Antibody Fv variants against a small secreted protein from Methylocystaceae

The antibody Fv covered a mostly helical surface of its target, a small secreted protein from Methylocystaceae. This surface offered a tryptophan and tyrosines to pack against, a patch of aspartates, and a basic stretch of arginines and lysines.

Target sequence: MISRRMTILALGLGLGLGAFAQPAVADPNYLEQAISDTKEAIAAGKQMESASFVEHIDDAYDHARSAVWQTPVDPIRKGIKYLRKAAKLAKGTSLDKRIDKATEQAELALEQFQSVK

Starting Fv: VH: QITLKESGPTLVKPTQTLTLTCTFSGFSLSTSGLGVSWIRQPPGKALEWLALILSDDVKFNNPSLKSRLTVTKDTSKNQVVLTMTNMDPVDTATYYCARLQQSKGFDYWGQGTLVTVSS VL: DIQMTQSPSSLSTSVGDRVTITCRASQGIGLSLAWYQQKPGKAPKLLIYEASSLFSGVASRFSGSGSGTDFTFTISSLQPEDVATYFCQQDSEMPMTFGQGTKLEIK

Predicted starting complex, target first:
Amino acid sequence: MISRRMTILALGLGLGLGAFAQPAVADPNYLEQAISDTKEAIAAGKQMESASFVEHIDDAYDHARSAVWQTPVDPIRKGIKYLRKAAKLAKGTSLDKRIDKATEQAELALEQFQSVK
Amino acid sequence: QITLKESGPTLVKPTQTLTLTCTFSGFSLSTSGLGVSWIRQPPGKALEWLALILSDDVKFNNPSLKSRLTVTKDTSKNQVVLTMTNMDPVDTATYYCARLQQSKGFDYWGQGTLVTVSS
Amino acid sequence: DIQMTQSPSSLSTSVGDRVTITCRASQGIGLSLAWYQQKPGKAPKLLIYEASSLFSGVASRFSGSGSGTDFTFTISSLQPEDVATYFCQQDSEMPMTFGQGTKLEIK
């Protein structure tokens, strides 16, 4: 069972009786999931937690790929490109790991994803 | 060891509904980043992607087949089921199920099952 | 839908030769392209993903390159076991689409 909801700001009378108004079932918001994952990756990267960073980047990548399948727009494509770079930088040897540079790429990805209307 | 196997009827009549089951082992469809897809190949022709179901139960269907396709999964049985309505002789093909790893591609395929649609 | 066009449709060449197959997408797909090998009567096998990344267990004589709309698949030195049909496939947009294939034979 897949249940998706939009949050609606309640206005006027009847707010407490909103049980009669159910939003239509919508597809998962993969873009919001990619945004959330990217934010978690950035937080991990700033704390130099390489394993956690990689885990969140991989999740963000998968969610962003699903997002572009639902909505094929350039900002999502650009965000995917930045996530790919972040993953490559973070998965090198420990001497070649550039977690600070990988985190910068994740920040560029976040900017792109957040620019989608 | 990762394996997938298609099962179901090999002969159907025009207008009938085809139901195929993909039974897999060696991975769980509850794992993030995975999916199972149905892909067909008419004899001597190119592969045609039909449908995809992801680990979170989100589905994508080939729009050229409109509402003819339904894909579902049963994670506890390691099965994905394709239902295709209103079969026609042009639907004669080998039907594959394949695992999708979103970061890579269709990395493991079943052996395929030939479905012939004929009076 | 994104149309994938392969060239050539068939190719016959000798063991040891360099083989080049091209794939063109009807619109930009970035790096979202994979190459598959299919032998008669068998399911496809993934060789290359993301245009140039070699899948695990695949021989190093296989390679891919390109981005955007134009992609190239190369076998550096053809071996007898490479007789097969080769397909490109895009997953940049749904529906995922495959090229028509290139049938490779040995003289």

Residues are numbered sequentially along each chain, not by an antibody scheme. Binder residues are marked heavy or light, and unmarked residues belong to the target. All structures and effects on binding were computed from a model of the interface, and none was measured.

At the start, the target's Trp69 lay against heavy Leu52, Phe60, Leu100 and Gln102 and light Met94 and Met96. Heavy Asp56 and Val58 covered the target's Tyr30. Salt bridges joined light Glu50 to Arg84, light Asp91 to Arg65 and light Glu93 to Arg77. Each trial was built on and compared with the baseline, the best design up to that point.

1. Heavy Q102D was predicted to bind more tightly. The glutamine had hydrogen-bonded to Ser66 and the backbone of Asp62 and rested against Trp69. The shorter aspartate gave up those contacts and sat against Asp62, a pairing of like charges that is normally unfavorable. However, Arg65 gained a hydrogen bond from light Ser32 and a salt bridge from light Glu50, which may have outweighed the local cost. The mutation entered the baseline.

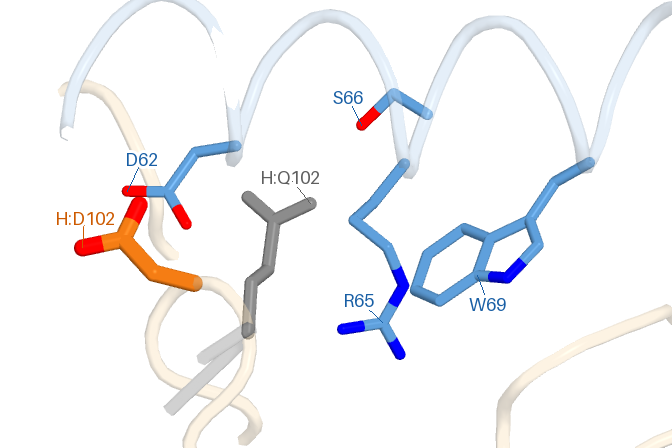
Heavy Q102D with Asp62, Arg65, Ser66 and Trp69; in close-ups the old side chain is gray, the new one orange and the target's residues blue. Dashes in these pictures mark polar contacts in a single prediction; the discussion ignores those that don't recur across predictions.

2. Heavy D102N + light L31Y left predicted binding about the same. The neutral asparagine replaced the like-charge pairing with a hydrogen bond to Asp62, and the tyrosine lay against Arg84 as the leucine had. Light Ser32 lost its hydrogen bond to Arg84, possibly offsetting any benefit. Neither mutation was kept.

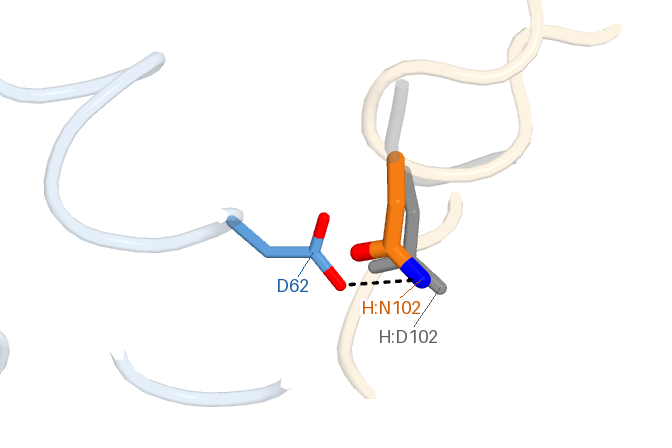
Heavy D102N beside the target's Asp62.

3. Heavy L54Y + light E50W came out far behind in the prediction and was dropped. Heavy Leu54 had touched Tyr30, while light Glu50 had hydrogen-bonded to Tyr61 and paired with Arg65 and Arg84. The variant could not be placed reliably on the target, so its contacts were unknown. Either bulky aromatic ring may have been hard to accommodate.

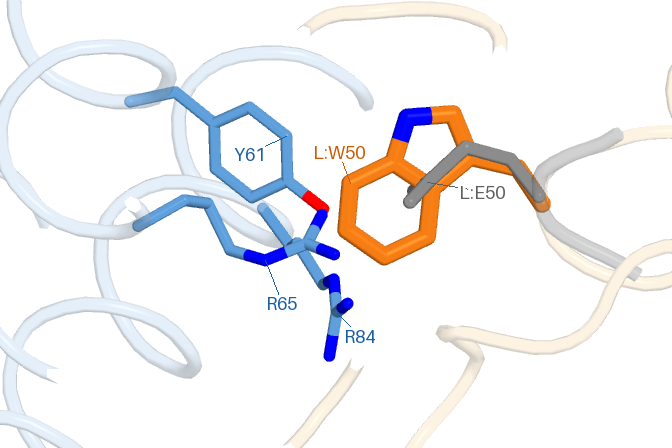
Light E50W laid onto the earlier design's pose, with Tyr61, Arg65 and Arg84.

4. The predicted effect of heavy L54M was neutral. The leucine had rested against Tyr30, whereas the methionine only grazed it, suggesting that close packing here contributed little. The baseline kept its leucine.

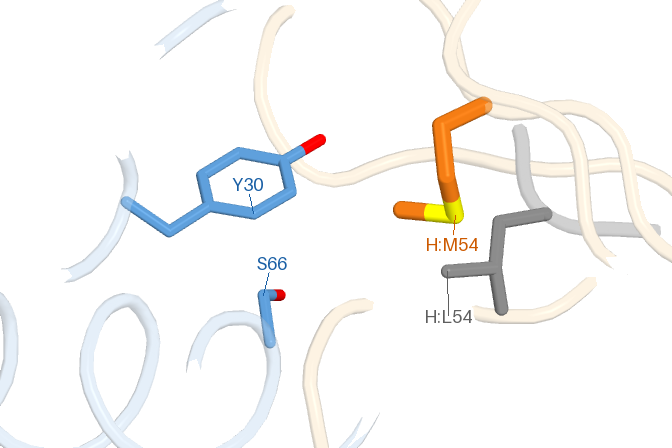
Heavy L54M with the target's Tyr30 and Ser66.

5. Heavy V58T + heavy D102Q + light L31I + light S32V was a poorer predicted binder. Heavy Thr58 traded contact with Pro28 for a hydrogen bond to Tyr30, and heavy Gln102 recovered its bonds to Ser66 and the Asp62 backbone. Light Ile31 lost steady contact with the target. Light Val32, lacking a hydroxyl, merely leaned on Arg65 where serine had bonded to Arg65 and Arg84. Light Asp91 gained packing against Trp69, but light Glu50 lost its bridge to Arg65. Weaker polar contact with the arginines was a plausible cause, and the set was discarded.

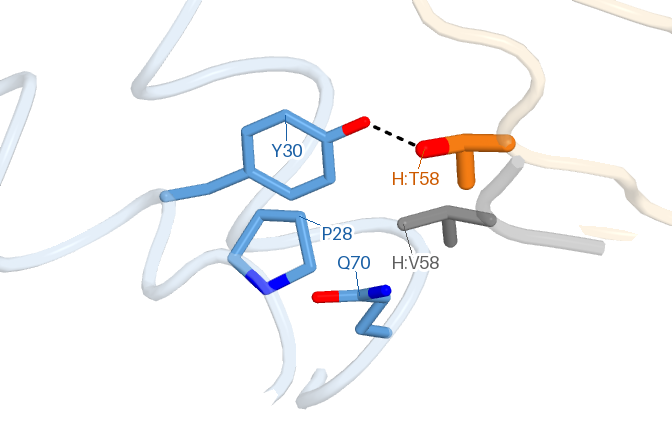
Heavy V58T with Pro28, Tyr30 and Gln70 of the target.

6. Heavy L54Y + heavy V58M + heavy F60Q + heavy D102H was predicted to impair binding severely. The replaced residues had covered Pro28, Tyr30, Asp62, Trp69 and Gln70, and no dependable model of the new complex emerged. Reshaping so much of the hydrophobic CDR-H2 surface may have been responsible, though no mutation could be singled out. The baseline stood.

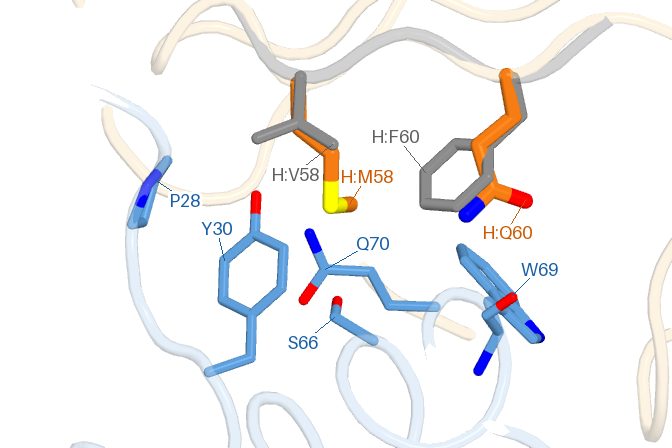
Heavy V58M + heavy F60Q laid onto the earlier design's pose, with Pro28, Tyr30, Trp69 and Gln70.

7. Heavy L52F + light L31I was predicted to bind much more weakly and was not kept. Both new side chains retained their partners, Trp69 and Arg84 respectively. Elsewhere, heavy Ser103 came against Arg65 and light Glu93 against Pro72, while light Ser32 lost its bond to Arg84 and light Glu50 its bridge to Arg65. The larger ring beside Trp69 may have disturbed the fit, but the contacts did not fully explain so large a drop.

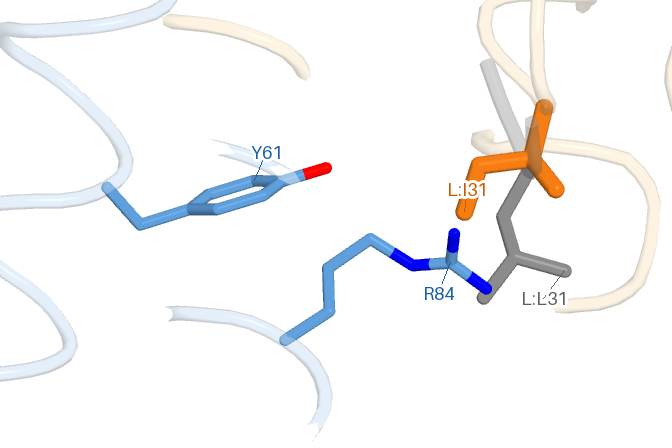
Light L31I with the target's Tyr61 and Arg84.

8. Light L31Q came out level in the prediction. Glutamine lay along Arg84 just as leucine had, implying that this contact did not need a hydrophobic side chain. The baseline was unchanged.

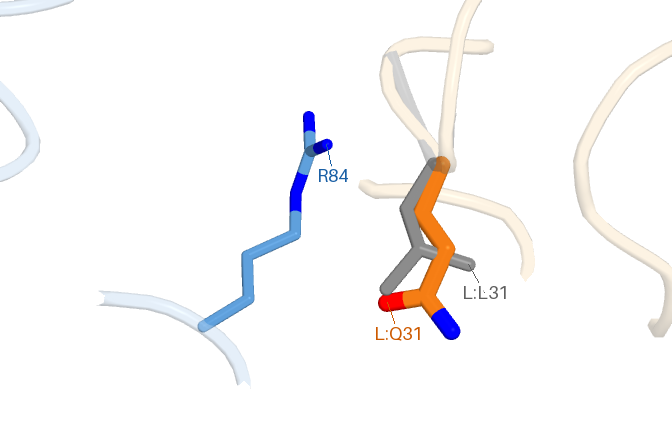
Light L31Q beside Arg84, with the old binder laid onto the new pose.

9. For heavy L54G + heavy S103D + light S32K + light D91G, the predicted effect was strongly negative. No trustworthy placement was found, so only the old contacts offered clues. The glycines removed the side chains that had met Tyr30 and bridged to Arg65. Heavy Asp103 put an acid where serine had bonded to Asp62 and Arg65, and light Lys32 put a base where serine had bonded to Arg65 and Arg84. Charge repulsion may have compounded the lost contacts. Nothing was carried forward.

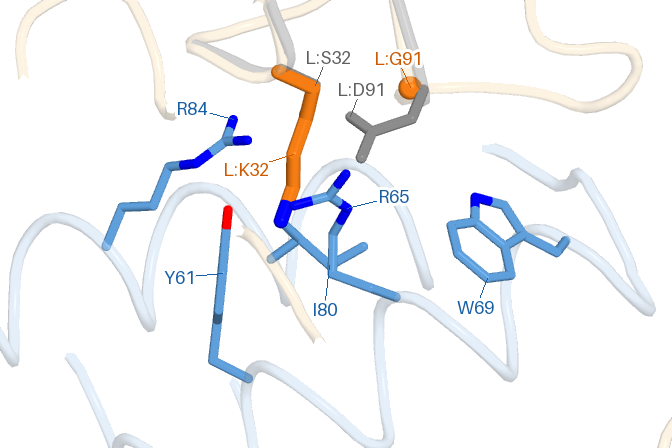
Light D91G + light S32K laid onto the earlier design's pose, with Tyr61, Arg65, Trp69 and Arg84.

10. Heavy L52F + heavy F60Y + heavy D102S + light S32T gave a far poorer predicted binder and was set aside. The old residues had contacted Trp69, Gln70, Asp62, Arg65 and Arg84, but the new complex was too uncertain to interpret. Heavy L52F was shared with trial 7, which cast suspicion on extra bulk beside Trp69 without isolating it.

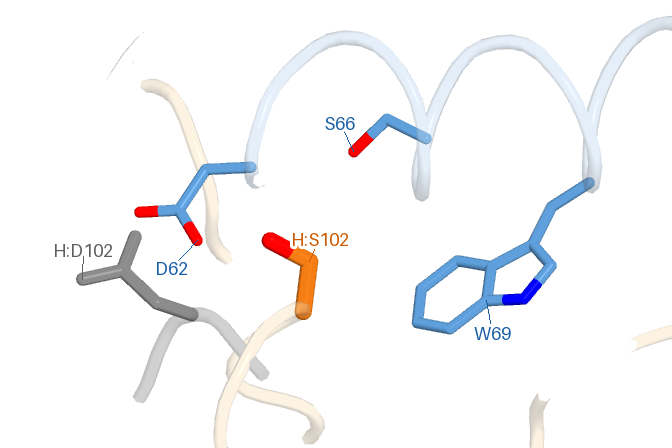
Heavy D102S with the target's Asp62, Ser66 and Trp69.

11. Light G30D + light S92A came out ahead in the prediction. The glycine had hardly reached Arg84, whereas the aspartate formed a salt bridge with it and packed against both it and Lys81. Light Ala92, like the serine, only brushed Arg65, Val68 and Trp69, and heavy Ser103 gained packing against Arg65. An acid facing the basic stretch seemed the likelier contributor, although neither mutation was tested alone. Both joined the baseline.

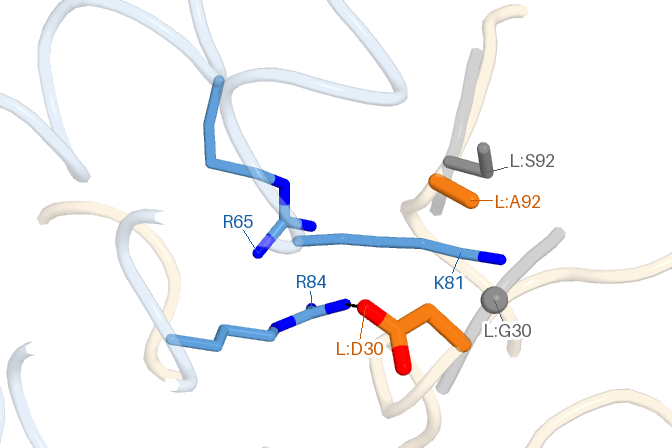
Light G30D + light S92A with Arg65, Lys81 and Arg84.

12. Heavy L100F + heavy D102L + light S32T + light D91G was predicted to bind more weakly. Heavy Phe100 stayed on Trp69, and heavy Leu102 removed the like charge near Asp62 while adding packing on Trp69 and a backbone hydrogen bond to Arg65. However, light Thr32 bonded only to Arg84, and light Gly91 kept its backbone bonds but lost the salt bridge to Arg65. Some packing on Tyr30, Tyr61 and Arg65 also disappeared. Losing side-chain partners for Arg65 may have outweighed the gains, and the baseline stayed.

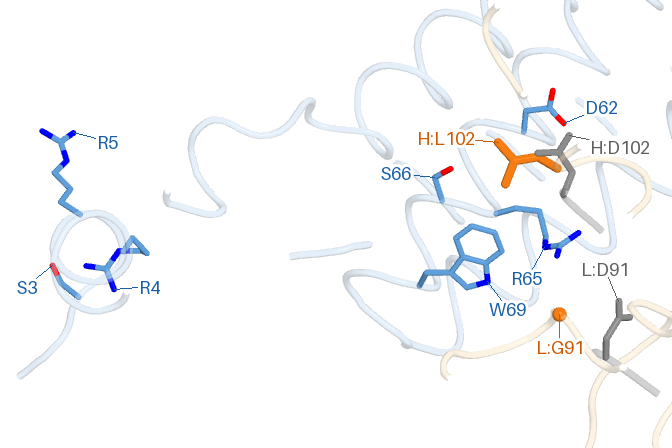
Heavy D102L + light D91G with Asp62, Arg65, Ser66 and Trp69.

13. Heavy V58T + heavy D102I + heavy S103R + light L31E was predicted to improve binding. Heavy Thr58 hydrogen-bonded to Tyr30 and let go of Pro28. Heavy Ile102 replaced the acid beside Asp62, packing against Asp62, Arg65 and Trp69 with a backbone bond to Arg65. Heavy Arg103 lay across Asp58, Tyr61 and Asp62, making a salt bridge and a backbone bond to Asp62. Light Glu31 stayed on Arg84 and bridged to Lys88. Better charge matching on both patches probably outweighed the packing lost by heavy Leu52, heavy Leu54 and light Asp30. The whole set became the baseline, with individual contributions unresolved.

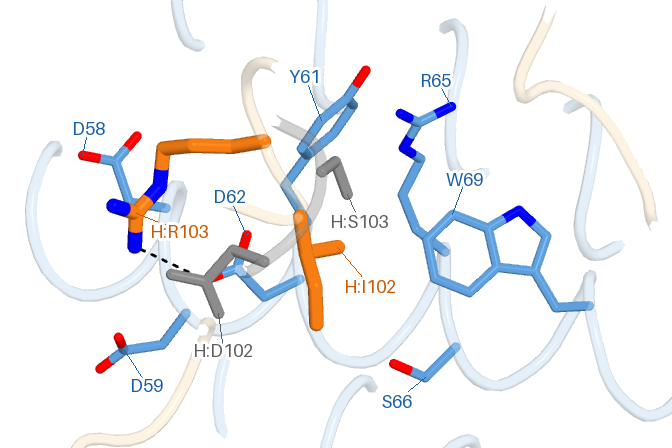
Heavy S103R + heavy D102I with Asp58, Tyr61, Asp62, Arg65 and Trp69.

14. Light M94I made no appreciable difference to predicted binding. Isoleucine took over the methionine's contact with Trp69, and heavy Leu52 returned to that ring. Either hydrophobic side chain appeared to serve, and methionine was retained.

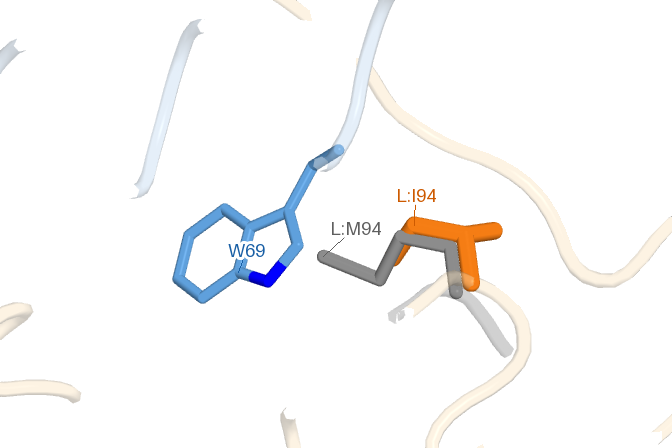
Light M94I beside the target's Trp69.

15. Heavy S30R + heavy F60M + light S32H + light E50R was predicted to bind about as well as the baseline and was not adopted. Heavy position 30 remained without steady target contact, and heavy Met60 held Trp69 but not Gln70. Light His32 exchanged the serine's hydrogen bonds for packing on Arg65. Light Arg50 lost Tyr61 and brought a like charge near Arg84, while heavy Ile102 and heavy Arg103 lost their backbone bonds. Re-pairing of the acids may have compensated: light Asp30 moved its bridge from Arg84 to Lys81, and light Glu31 gained one to Arg84.

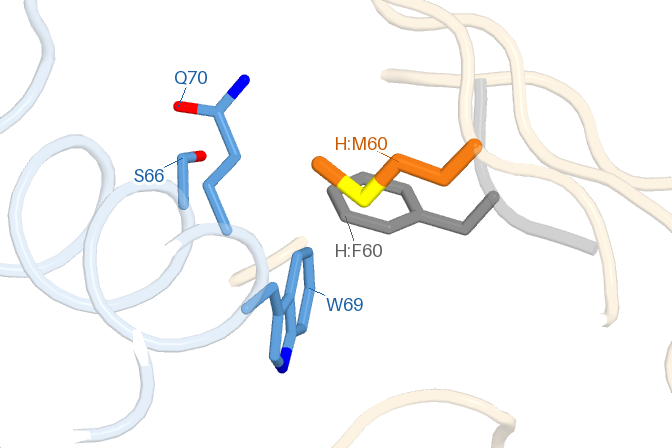
Heavy F60M with the target's Ser66, Trp69 and Gln70.

16. Heavy F60Y + heavy L100F + heavy R103L + light E31V fell far behind in the prediction and was rejected. The new aromatic residues kept their predecessors' contacts. Heavy Leu103 and light Val31 still touched the target but could not form the salt bridges to Asp62 and Lys88. The binder shifted, with heavy Ile102 losing Trp69 and its backbone bond to Arg65, and heavy Asp56 its packing on Tyr30. Heavy Leu52 regained Trp69 and light Glu50 bridged to Arg65, apparently too little to offset the losses.

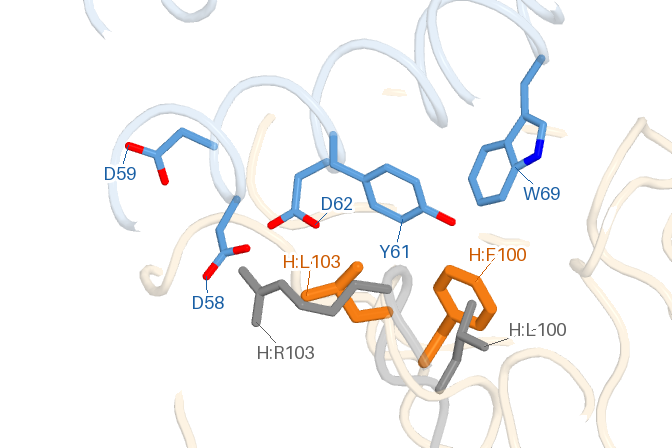
Heavy R103L + heavy L100F with Asp58, Tyr61, Asp62 and Trp69.

The best design was the trial 13 variant, a far better predicted binder than the start, with a confidently modelled interface. Relative to the start, it carried heavy V58T + heavy Q102I + heavy S103R + light G30D + light L31E + light S92A.

Final Fv: VH: QITLKESGPTLVKPTQTLTLTCTFSGFSLSTSGLGVSWIRQPPGKALEWLALILSDDTKFNNPSLKSRLTVTKDTSKNQVVLTMTNMDPVDTATYYCARLQIRKGFDYWGQGTLVTVSS VL: DIQMTQSPSSLSTSVGDRVTITCRASQGIDESLAWYQQKPGKAPKLLIYEASSLFSGVASRFSGSGSGTDFTFTISSLQPEDVATYFCQQDAEMPMTFGQGTKLEIK

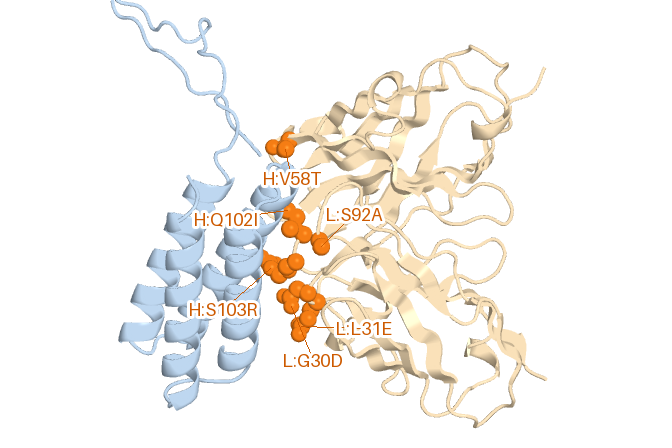
The whole final complex, with the target pale blue, the binder pale orange and the side chains that differ from the start as orange spheres.

The predictions favored a hydrophobic cradle for Trp69, flanked by charges complementary to the target. Heavy Phe60, Leu100 and Ile102 and light Met94 and Met96 formed the cradle, and isoleucine served equally at light 94. Heavy Asp56 and Thr58 supplied short hydrogen-bonding side chains for the target's Tyr30, and heavy Arg103 a long basic one for the patch around Asp62. The basic stretch was best matched by acids: light Asp30 and light Glu50 for Arg84, light Glu31 for Lys88, light Asp91 for Arg65 and light Glu93 for Arg77. The small hydroxyl side chain of light Ser32 linked Arg65 and Arg84, although it and light Glu50 were replaceable in one combination with other acids nearby.

The predictions disfavored variants with larger aromatic residues at heavy 52, 54, 60 or 100 or light 50, glycine in place of light Asp91, or hydrophobic replacements for heavy Arg103 and light Glu31. All of these came alongside other mutations, so they are cautions rather than isolated effects.